# Mutating a minibinder against BdrN

The target is the BdrN protein from Clostridia, or possibly one domain of it.

Target sequence: MKDETLASPIYHGFLPPKSRERQIDLTPRLYTQSGEKIHLTFLPLRPDCGNDPQWEDWNCYRSILAIGWPDCEQLLIPTLKQIFPVKDPTNGEVQEEFDLCFDNWIGKEDWERWILLVRNRLPSLSEKESAFLFSVLEWIETVLTYTTVMVVESNL

Starting binder sequence: SRVTDRLSQEARDFLEFIIDEAEEIYENGLETEETKDEVLDNLLDFVNVLKGFVVAGKLQKSQLNGFVRVLIDANVTIEDIIEALRDFRDG

In silico complex, binder last:
């Protein structure tokens, strides 16, 4: 179910109509409690189905990562801020800072820099924090085998 | 001029509704997880309204940040929410 039936998901021709067809593939929790209202989602964009960032439903794969705010704030946001400014790979615009309220269009090269920053932090973190981040890194590395752009957005 | 002068009447009415709701909860000692959740849900909706004004160039992102901080603070009380809303309205 969560794995594609083909070696390359690029060729599925699967367009996600509205968000109801998106499927949260991974929701790790360490500090996030039940009932948390704020989260970030990581949305891998499809390369083979129109890449128009003006689409209200953003042409993305079904599999997404969702992380509650306490885990984002403690474990993701500090390093996410460090990779900025980033250049949106779809239109060339430079985004100066990570944005909590609006979309963050981040390309594969910038994600690879983020992965390195996170891996360098792992030895200074607890075993539980390292395990949390390792699962996120594995998900992102898998996604980057079939997409070159991932959007990060909050429900703010 | 005030930040609220740049908002539509509908947006100003919604802000006043949220303030009135939160004040009623606080004044009558009705703060529970459920009533706080209801106020926070209305705050999320109001943030989305404010994002529209930011996109239209009528509001700066920095003017939105105060609400975002209140929404993500796990220890926020109804009294804290009232203070933040009044500061936004009056500042």
């Amino acid at each position: 179910m969560k794995d594609e039936t083909l070696a390359s998901p690029i060729y599925h021709g699967f367009l996600p109509p509205k968000s109801r067809e998106r499927q949260i593939d991974l929701t790790p929790r360490l500090y996030t409690q039940s009932g948390e209202k704020i989260h970030l989602t990581f949305l891998p964009l499809r390369p083979d189905c129109g890449n128009d960032p003006q689409w209200e439903d953003w042409n993305c794969y079904r599999s997404i990562l969702a992380i509650g705010w306490p885990d984002c704030e403690q474990l993701l946001i500090p390093t996410l801020k460090q990779i900025f400014p980033v250049k949106d790979p779809t239109n060339g615009e430079v985004q100066e800072e990570f944005d909590l309220c609006f979309d963050n269009w981040i390309g594969k090269e910038d994600w690879e820099r983020w992965i390195l920053l996170v891996r360098n932090r792992l030895p200074s973190l607890s075993e539980k924090e390292s395990a949390f981040l390792f699962s996120v890194l594995e998900w992102i590395e898998t996604v980057l085998t079939y997409t070159t752009v991932m959007v990060v957005e909050s429900n703010l | 001029s005030r930040v609220t002068d740049r908002l539509s009447q509908e947006a100003r009415d919604f802000l006043e509704f949220i303030i009135d709701e939160a004040e009623e909860i606080y004044e009558n000692g009705l703060e529970t997880e459920e009533t706080k959740d209801e106020v926070l849900d209305n705050l999320l909706d109001f943030v989305n309204v404010l994002k529209g004004f930011v996109v239209a160039g009528k509001l700066q992102k920095s003017q939105l940040n105060g609400f975002v901080r209140v929404l993500i603070d796990a220890n926020v009380t109804i009294e804290d929410i009232i203070e933040a809303l009044r500061d936004f309205r009056d500042g």

All structures and outcomes here are computed rather than measured, so real binding may differ.

## I72L

Predicted binding is improved by I72L, in helix 3 of the binder. Both side chains rest against the target's hydrophobic I38 and W69. Elsewhere, binder D37 gains a salt bridge to target K37, while binder L64 loses its contact with target C101. Leucine branches farther from the backbone than isoleucine and may suit this helical site better, though the contacts do not settle the cause. This mutant becomes the working design.

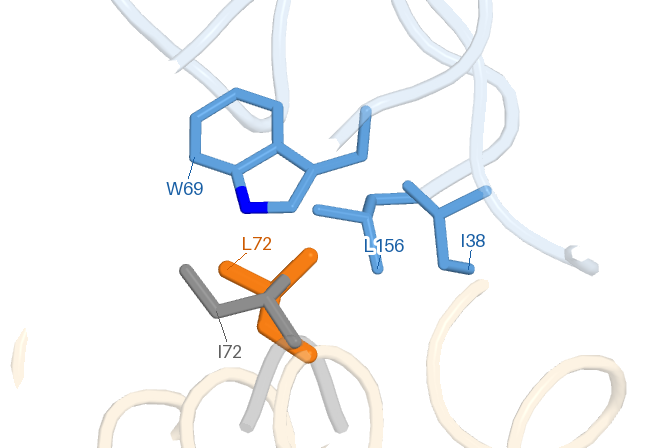
I72L with the old side chain in gray, the new one in orange, and target I38, W69 and L156 in blue. In every panel, a dashed line is a polar contact in that particular model; the text counts only contacts that most of the models share.

## L40G

L40G, in helix 2, is predicted to be damaging. Binder L40 lies against target K37, which glycine hardly reaches, and binder L44 shifts from target L156 toward that lysine. A lysine's long hydrocarbon stem offers a packing surface, so losing the leucine probably costs useful contact. Glycine may also loosen the helix. L40 stays.

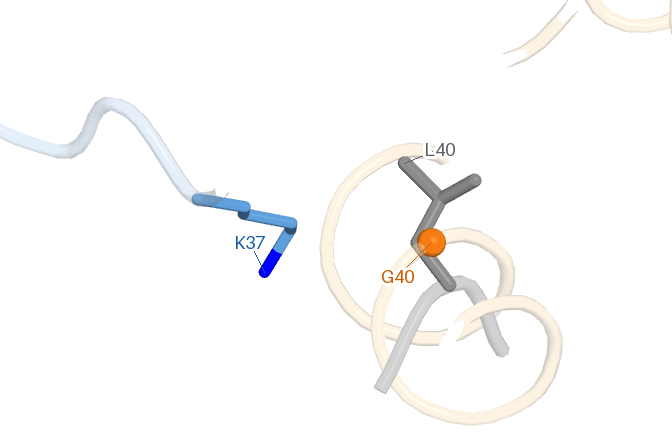
L40G beside target K37.

## G52Q

With G52Q, in helix 2, predicted binding is essentially unchanged. The glycine has no lasting contact with the target, and although the binder shifts position, the glutamine only grazes target F14. The mutation is not carried forward.

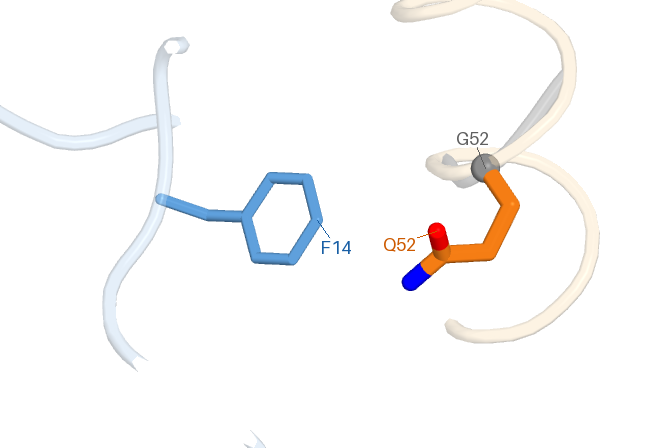
G52Q near target F14, with the old binder superimposed on the new pose.

## E10P+D37S+E38I

The combination E10P+D37S+E38I is predicted to be advantageous. In helix 2, binder D37 gives up its packing and salt bridge with target K37, and serine makes a hydrogen bond instead. Positions 10 in helix 1 and 38 in helix 2 have no steady partner on the target before or after. A small polar residue may suit position 37, but the effects cannot be separated. All three mutations enter the working design.

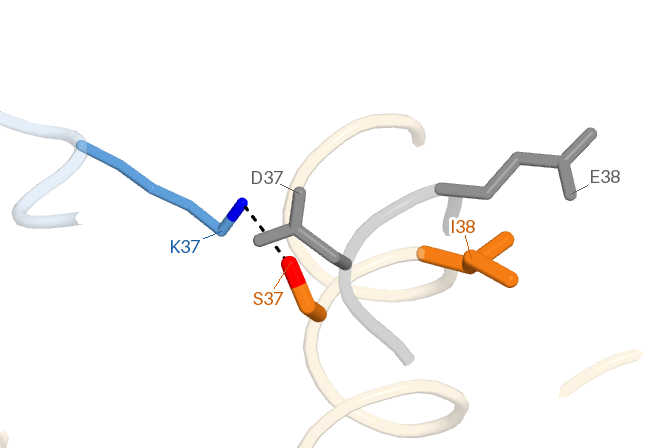
D37S+E38I with target K37.

## G52Q in the new background

Tried on the updated working design, G52Q is predicted to be tolerated, with no clear gain. Neither residue holds a contact with the target, and binder K51 no longer packs against target C101. Position 52 seems to offer glutamine little to do, and G52 remains.

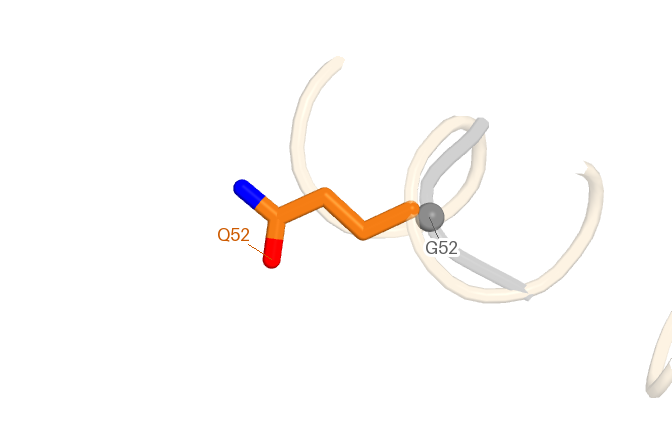
G52Q, with no target residue near enough to be drawn.

## K51R+V55E+L72F

Predicted binding is greatly reduced by K51R+V55E+L72F. The mutant cannot be placed reliably on the target, so only the old contacts offer clues. In helix 2, binder K51 hydrogen-bonds to the backbone of target C101 and L156 and nestles against them and F102, which binder V55 also brushes. Arginine may fit the lysine's site poorly, glutamate brings charge near an aromatic ring, and phenylalanine may crowd target I38 and W69. Any of these could be responsible, and none is kept.

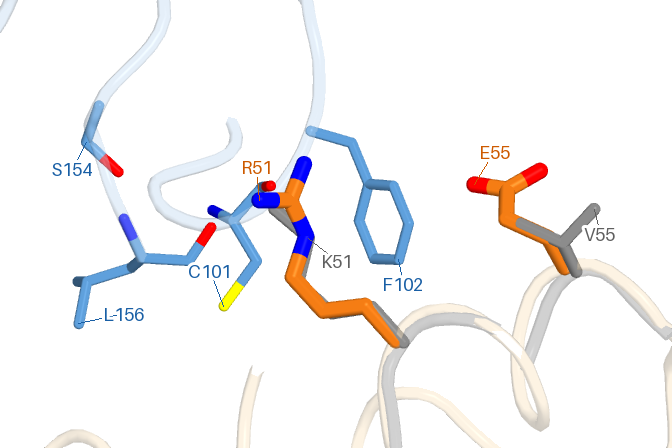
K51R+V55E overlaid on the earlier pose, with target C101, F102, S154 and L156.

## K51G

On its own, K51G reduces predicted binding. Glycine retains none of the lysine's hydrogen bonds or packing, and binder V54 and K61 also lose their packing against target F102. A new contact between binder L71 and target I38 does not make up the difference. Lysine appears to anchor this region, with a long stem for packing and an amino group suited to backbone carbonyls. The working design keeps K51.

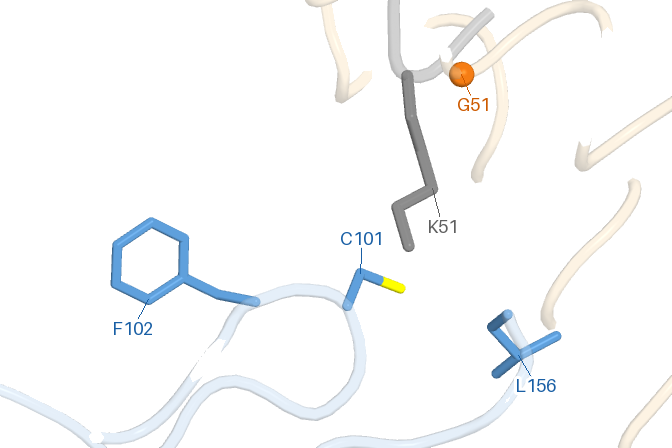
K51G with target C101, F102 and L156.

## E24S+S37N+N48H

E24S+S37N+N48H leaves predicted binding about unchanged. Binder N37 touches target K37 but lacks serine's hydrogen bond. Farther along helix 2, N48 only skims target N155 and L156, whereas H48 hydrogen-bonds to the N155 backbone. Position 24, in helix 1, makes no steady target contact either way. A gain and a loss may cancel, or each mutation may matter little. The mutant is set aside.

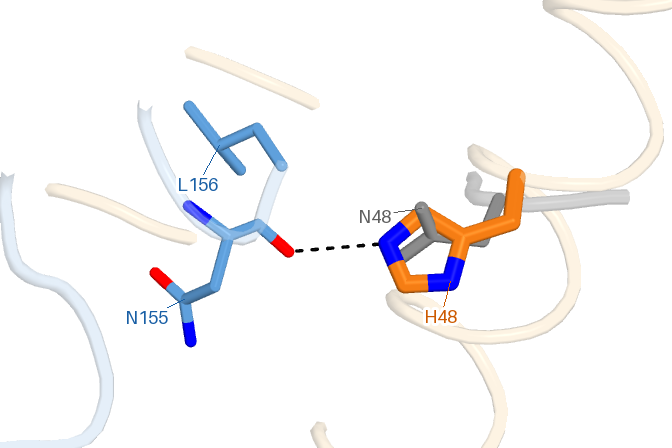
N48H beside target N155 and L156.

## L71V

In helix 3, L71V is predicted to be damaging. Valine still touches target L156, as leucine does, but binder L44 trades its contact with L156 for one with target K37. The shorter, beta-branched side chain may support the hydrophobic cluster around L156 less well. L71 is retained.

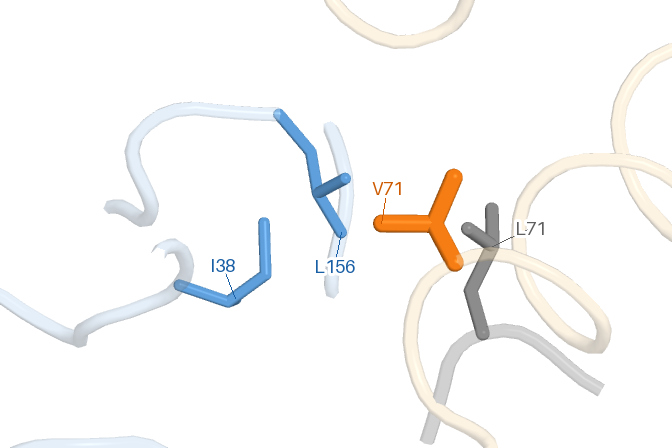
L71V with target I38 and L156.

## N48H+E83D

Predicted binding improves with N48H+E83D. In place of asparagine's glancing contacts, binder H48 hydrogen-bonds to the backbone of target N155 and leans against target L156. Position 83, in helix 4, has no lasting target contact with either residue. Histidine, whose ring can both pack and hydrogen-bond, is the likelier contributor, although it is not tested alone. Both mutations join the working design.

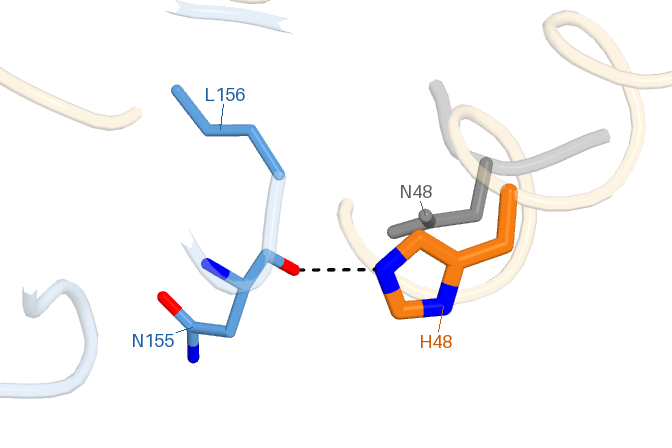
N48H with target N155 and L156.

## S37N

As a single mutation, S37N is predicted to be damaging. Binder S37 hydrogen-bonds to target K37 through its backbone as well as its side chain, while asparagine merely rests against the lysine. The short hydroxyl group probably offers better geometry. This also suggests that S37N masks a benefit of H48 in E24S+S37N+N48H. Serine stays.

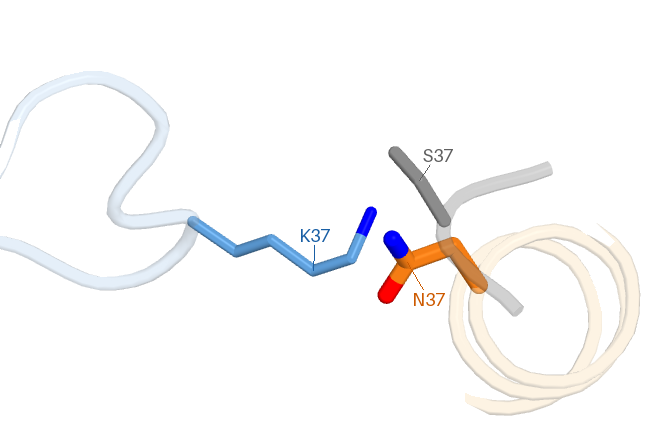
S37N beside target K37.

## K51A+L64A+L71E

K51A+L64A+L71E is predicted to be severely damaging. No dependable arrangement of the complex emerges. Alanine cannot reproduce the hydrogen bonds from binder K51 to the target backbone, and glutamate puts a charge where binder L71 meets the hydrophobic I38 and L156 of the target. Binder L64, in helix 3, only brushes target C101, though it might support the binder's fold. The result is consistent with K51G and L71V, but the blame cannot be apportioned. The working design stands.

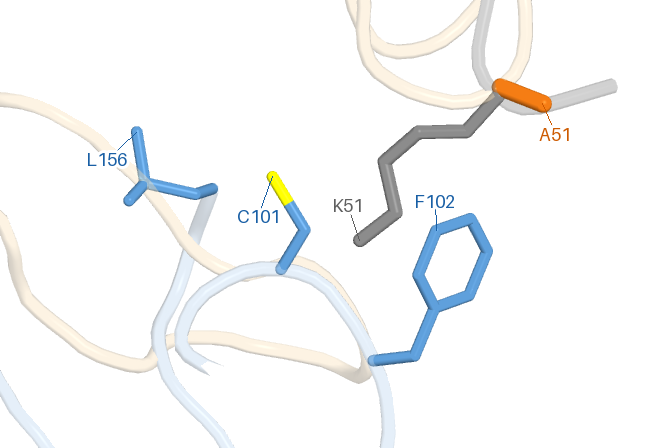
K51A overlaid on the earlier pose, with target C101, F102 and L156.

## L40I+D41T+L64I

With L40I+D41T+L64I, predicted binding is sharply reduced. Binder I40 scarcely reaches target K37, and in helix 2 the salt bridge from D41 to that lysine becomes a hydrogen bond from threonine. Position 64 remains marginal to the interface. Binder V68 and L72 gain contacts with target C101 and L156, respectively, without rescuing the mutant. A weaker hold on K37 is a plausible cause, and all three new residues are beta-branched, which may strain the helices. None is adopted.

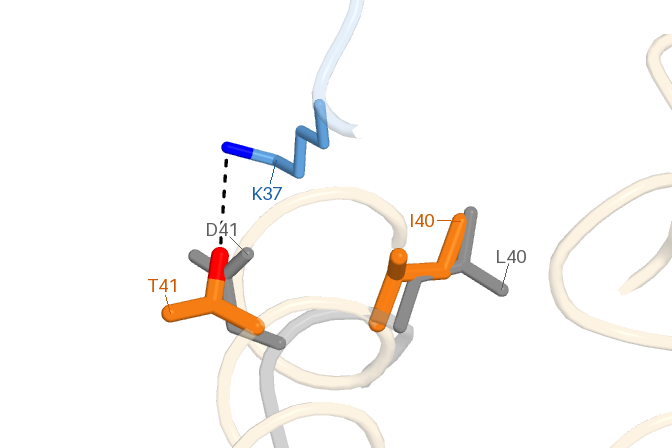
L40I+D41T with target K37.

## S37E+L44M

Predicted binding is reduced by S37E+L44M. Glutamate replaces serine's hydrogen bonds to target K37 with packing and a salt bridge, while binder L40 loses its contact with that lysine. In helix 2, M44 still meets target I38 but touches N155 instead of L156. Helix 3 gains contacts with target C101, F102 and L156, yet these and the salt bridge apparently fail to offset the losses. Either mutation could be the cause, and both are dropped.

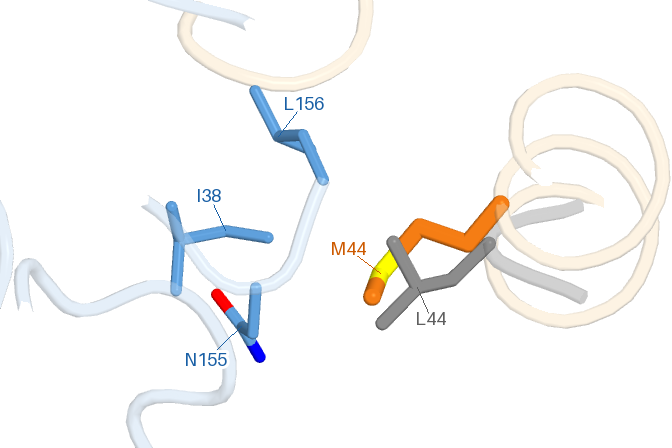
L44M with target I38, N155 and L156.

## V47H

V47H, in helix 2, is predicted to be advantageous. Valine hardly reaches target L156, whereas the longer histidine lies against it, and binder L72 gains contact with L156 too. The benefit probably comes from enclosing this target leucine more fully, since no new hydrogen bond appears. H47 enters the working design.

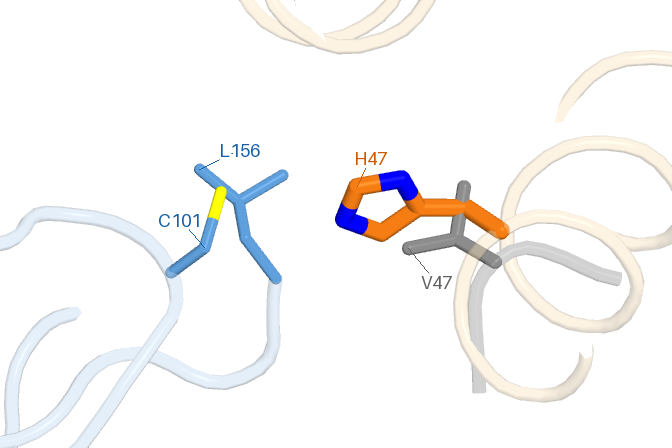
V47H with target C101 and L156.

## L72Y

L72Y greatly reduces predicted binding. Binder L72 touches target I38, W69 and L156, while tyrosine keeps I38 and W69 but loses L156. That loss alone hardly explains so large an effect. The rigid ring may be too bulky here, or its hydroxyl may be poorly accommodated among hydrophobic groups. L72 stays.

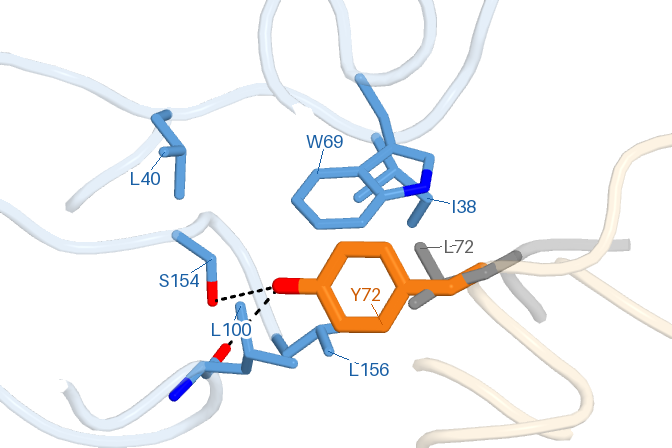
L72Y among target I38, L40, W69, L100, S154 and L156.

## The final design

The best design overall carries E10P+D37S+E38I+V47H+N48H+I72L+E83D, and its predicted binding is greatly improved over the start. Its interface is modelled with confidence.

Final binder sequence: SRVTDRLSQPARDFLEFIIDEAEEIYENGLETEETKSIVLDNLLDFHHVLKGFVVAGKLQKSQLNGFVRVLLDANVTIEDIIDALRDFRDG

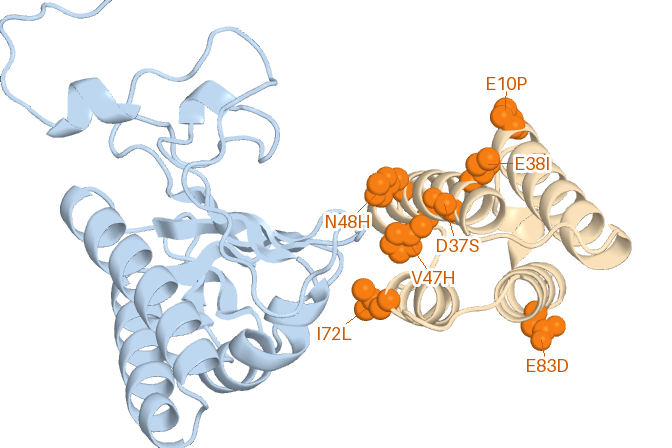
The whole final complex, with the target in pale blue, the binder in pale orange and the mutated side chains as orange spheres.

## What this target wants from a binder

The predictions favor an interface carried by binder helices 2 and 3, set mostly against target loops. Around target K37, they favor a small hydrogen-bonding serine at binder position 37, leucine at 40 for packing, and aspartate at 41 for a salt bridge.

The hydrophobic surface of target I38, W69 and L156 is best matched, among the residues tried, by binder leucines at 44, 71 and 72. Histidine at 47 adds packing against target L156, and histidine at 48 hydrogen-bonds to the backbone of target N155.

Lysine is favored at binder position 51, where it reaches the backbone of target C101 and L156. Nearby, binder V54 and K61 cover target F102, and K61 pairs with target D99, although neither binder position is tested by mutation.

The predictions argue against glycine at binder positions 40 or 51, asparagine at 37, valine at 71 and tyrosine at 72. Combinations that replace binder K51, D41 or L44 also fare poorly, though their individual effects are unresolved. Overall, the favored side chains keep the polar contacts in place and fit closely around target L156 without crowding the hydrophobic patch.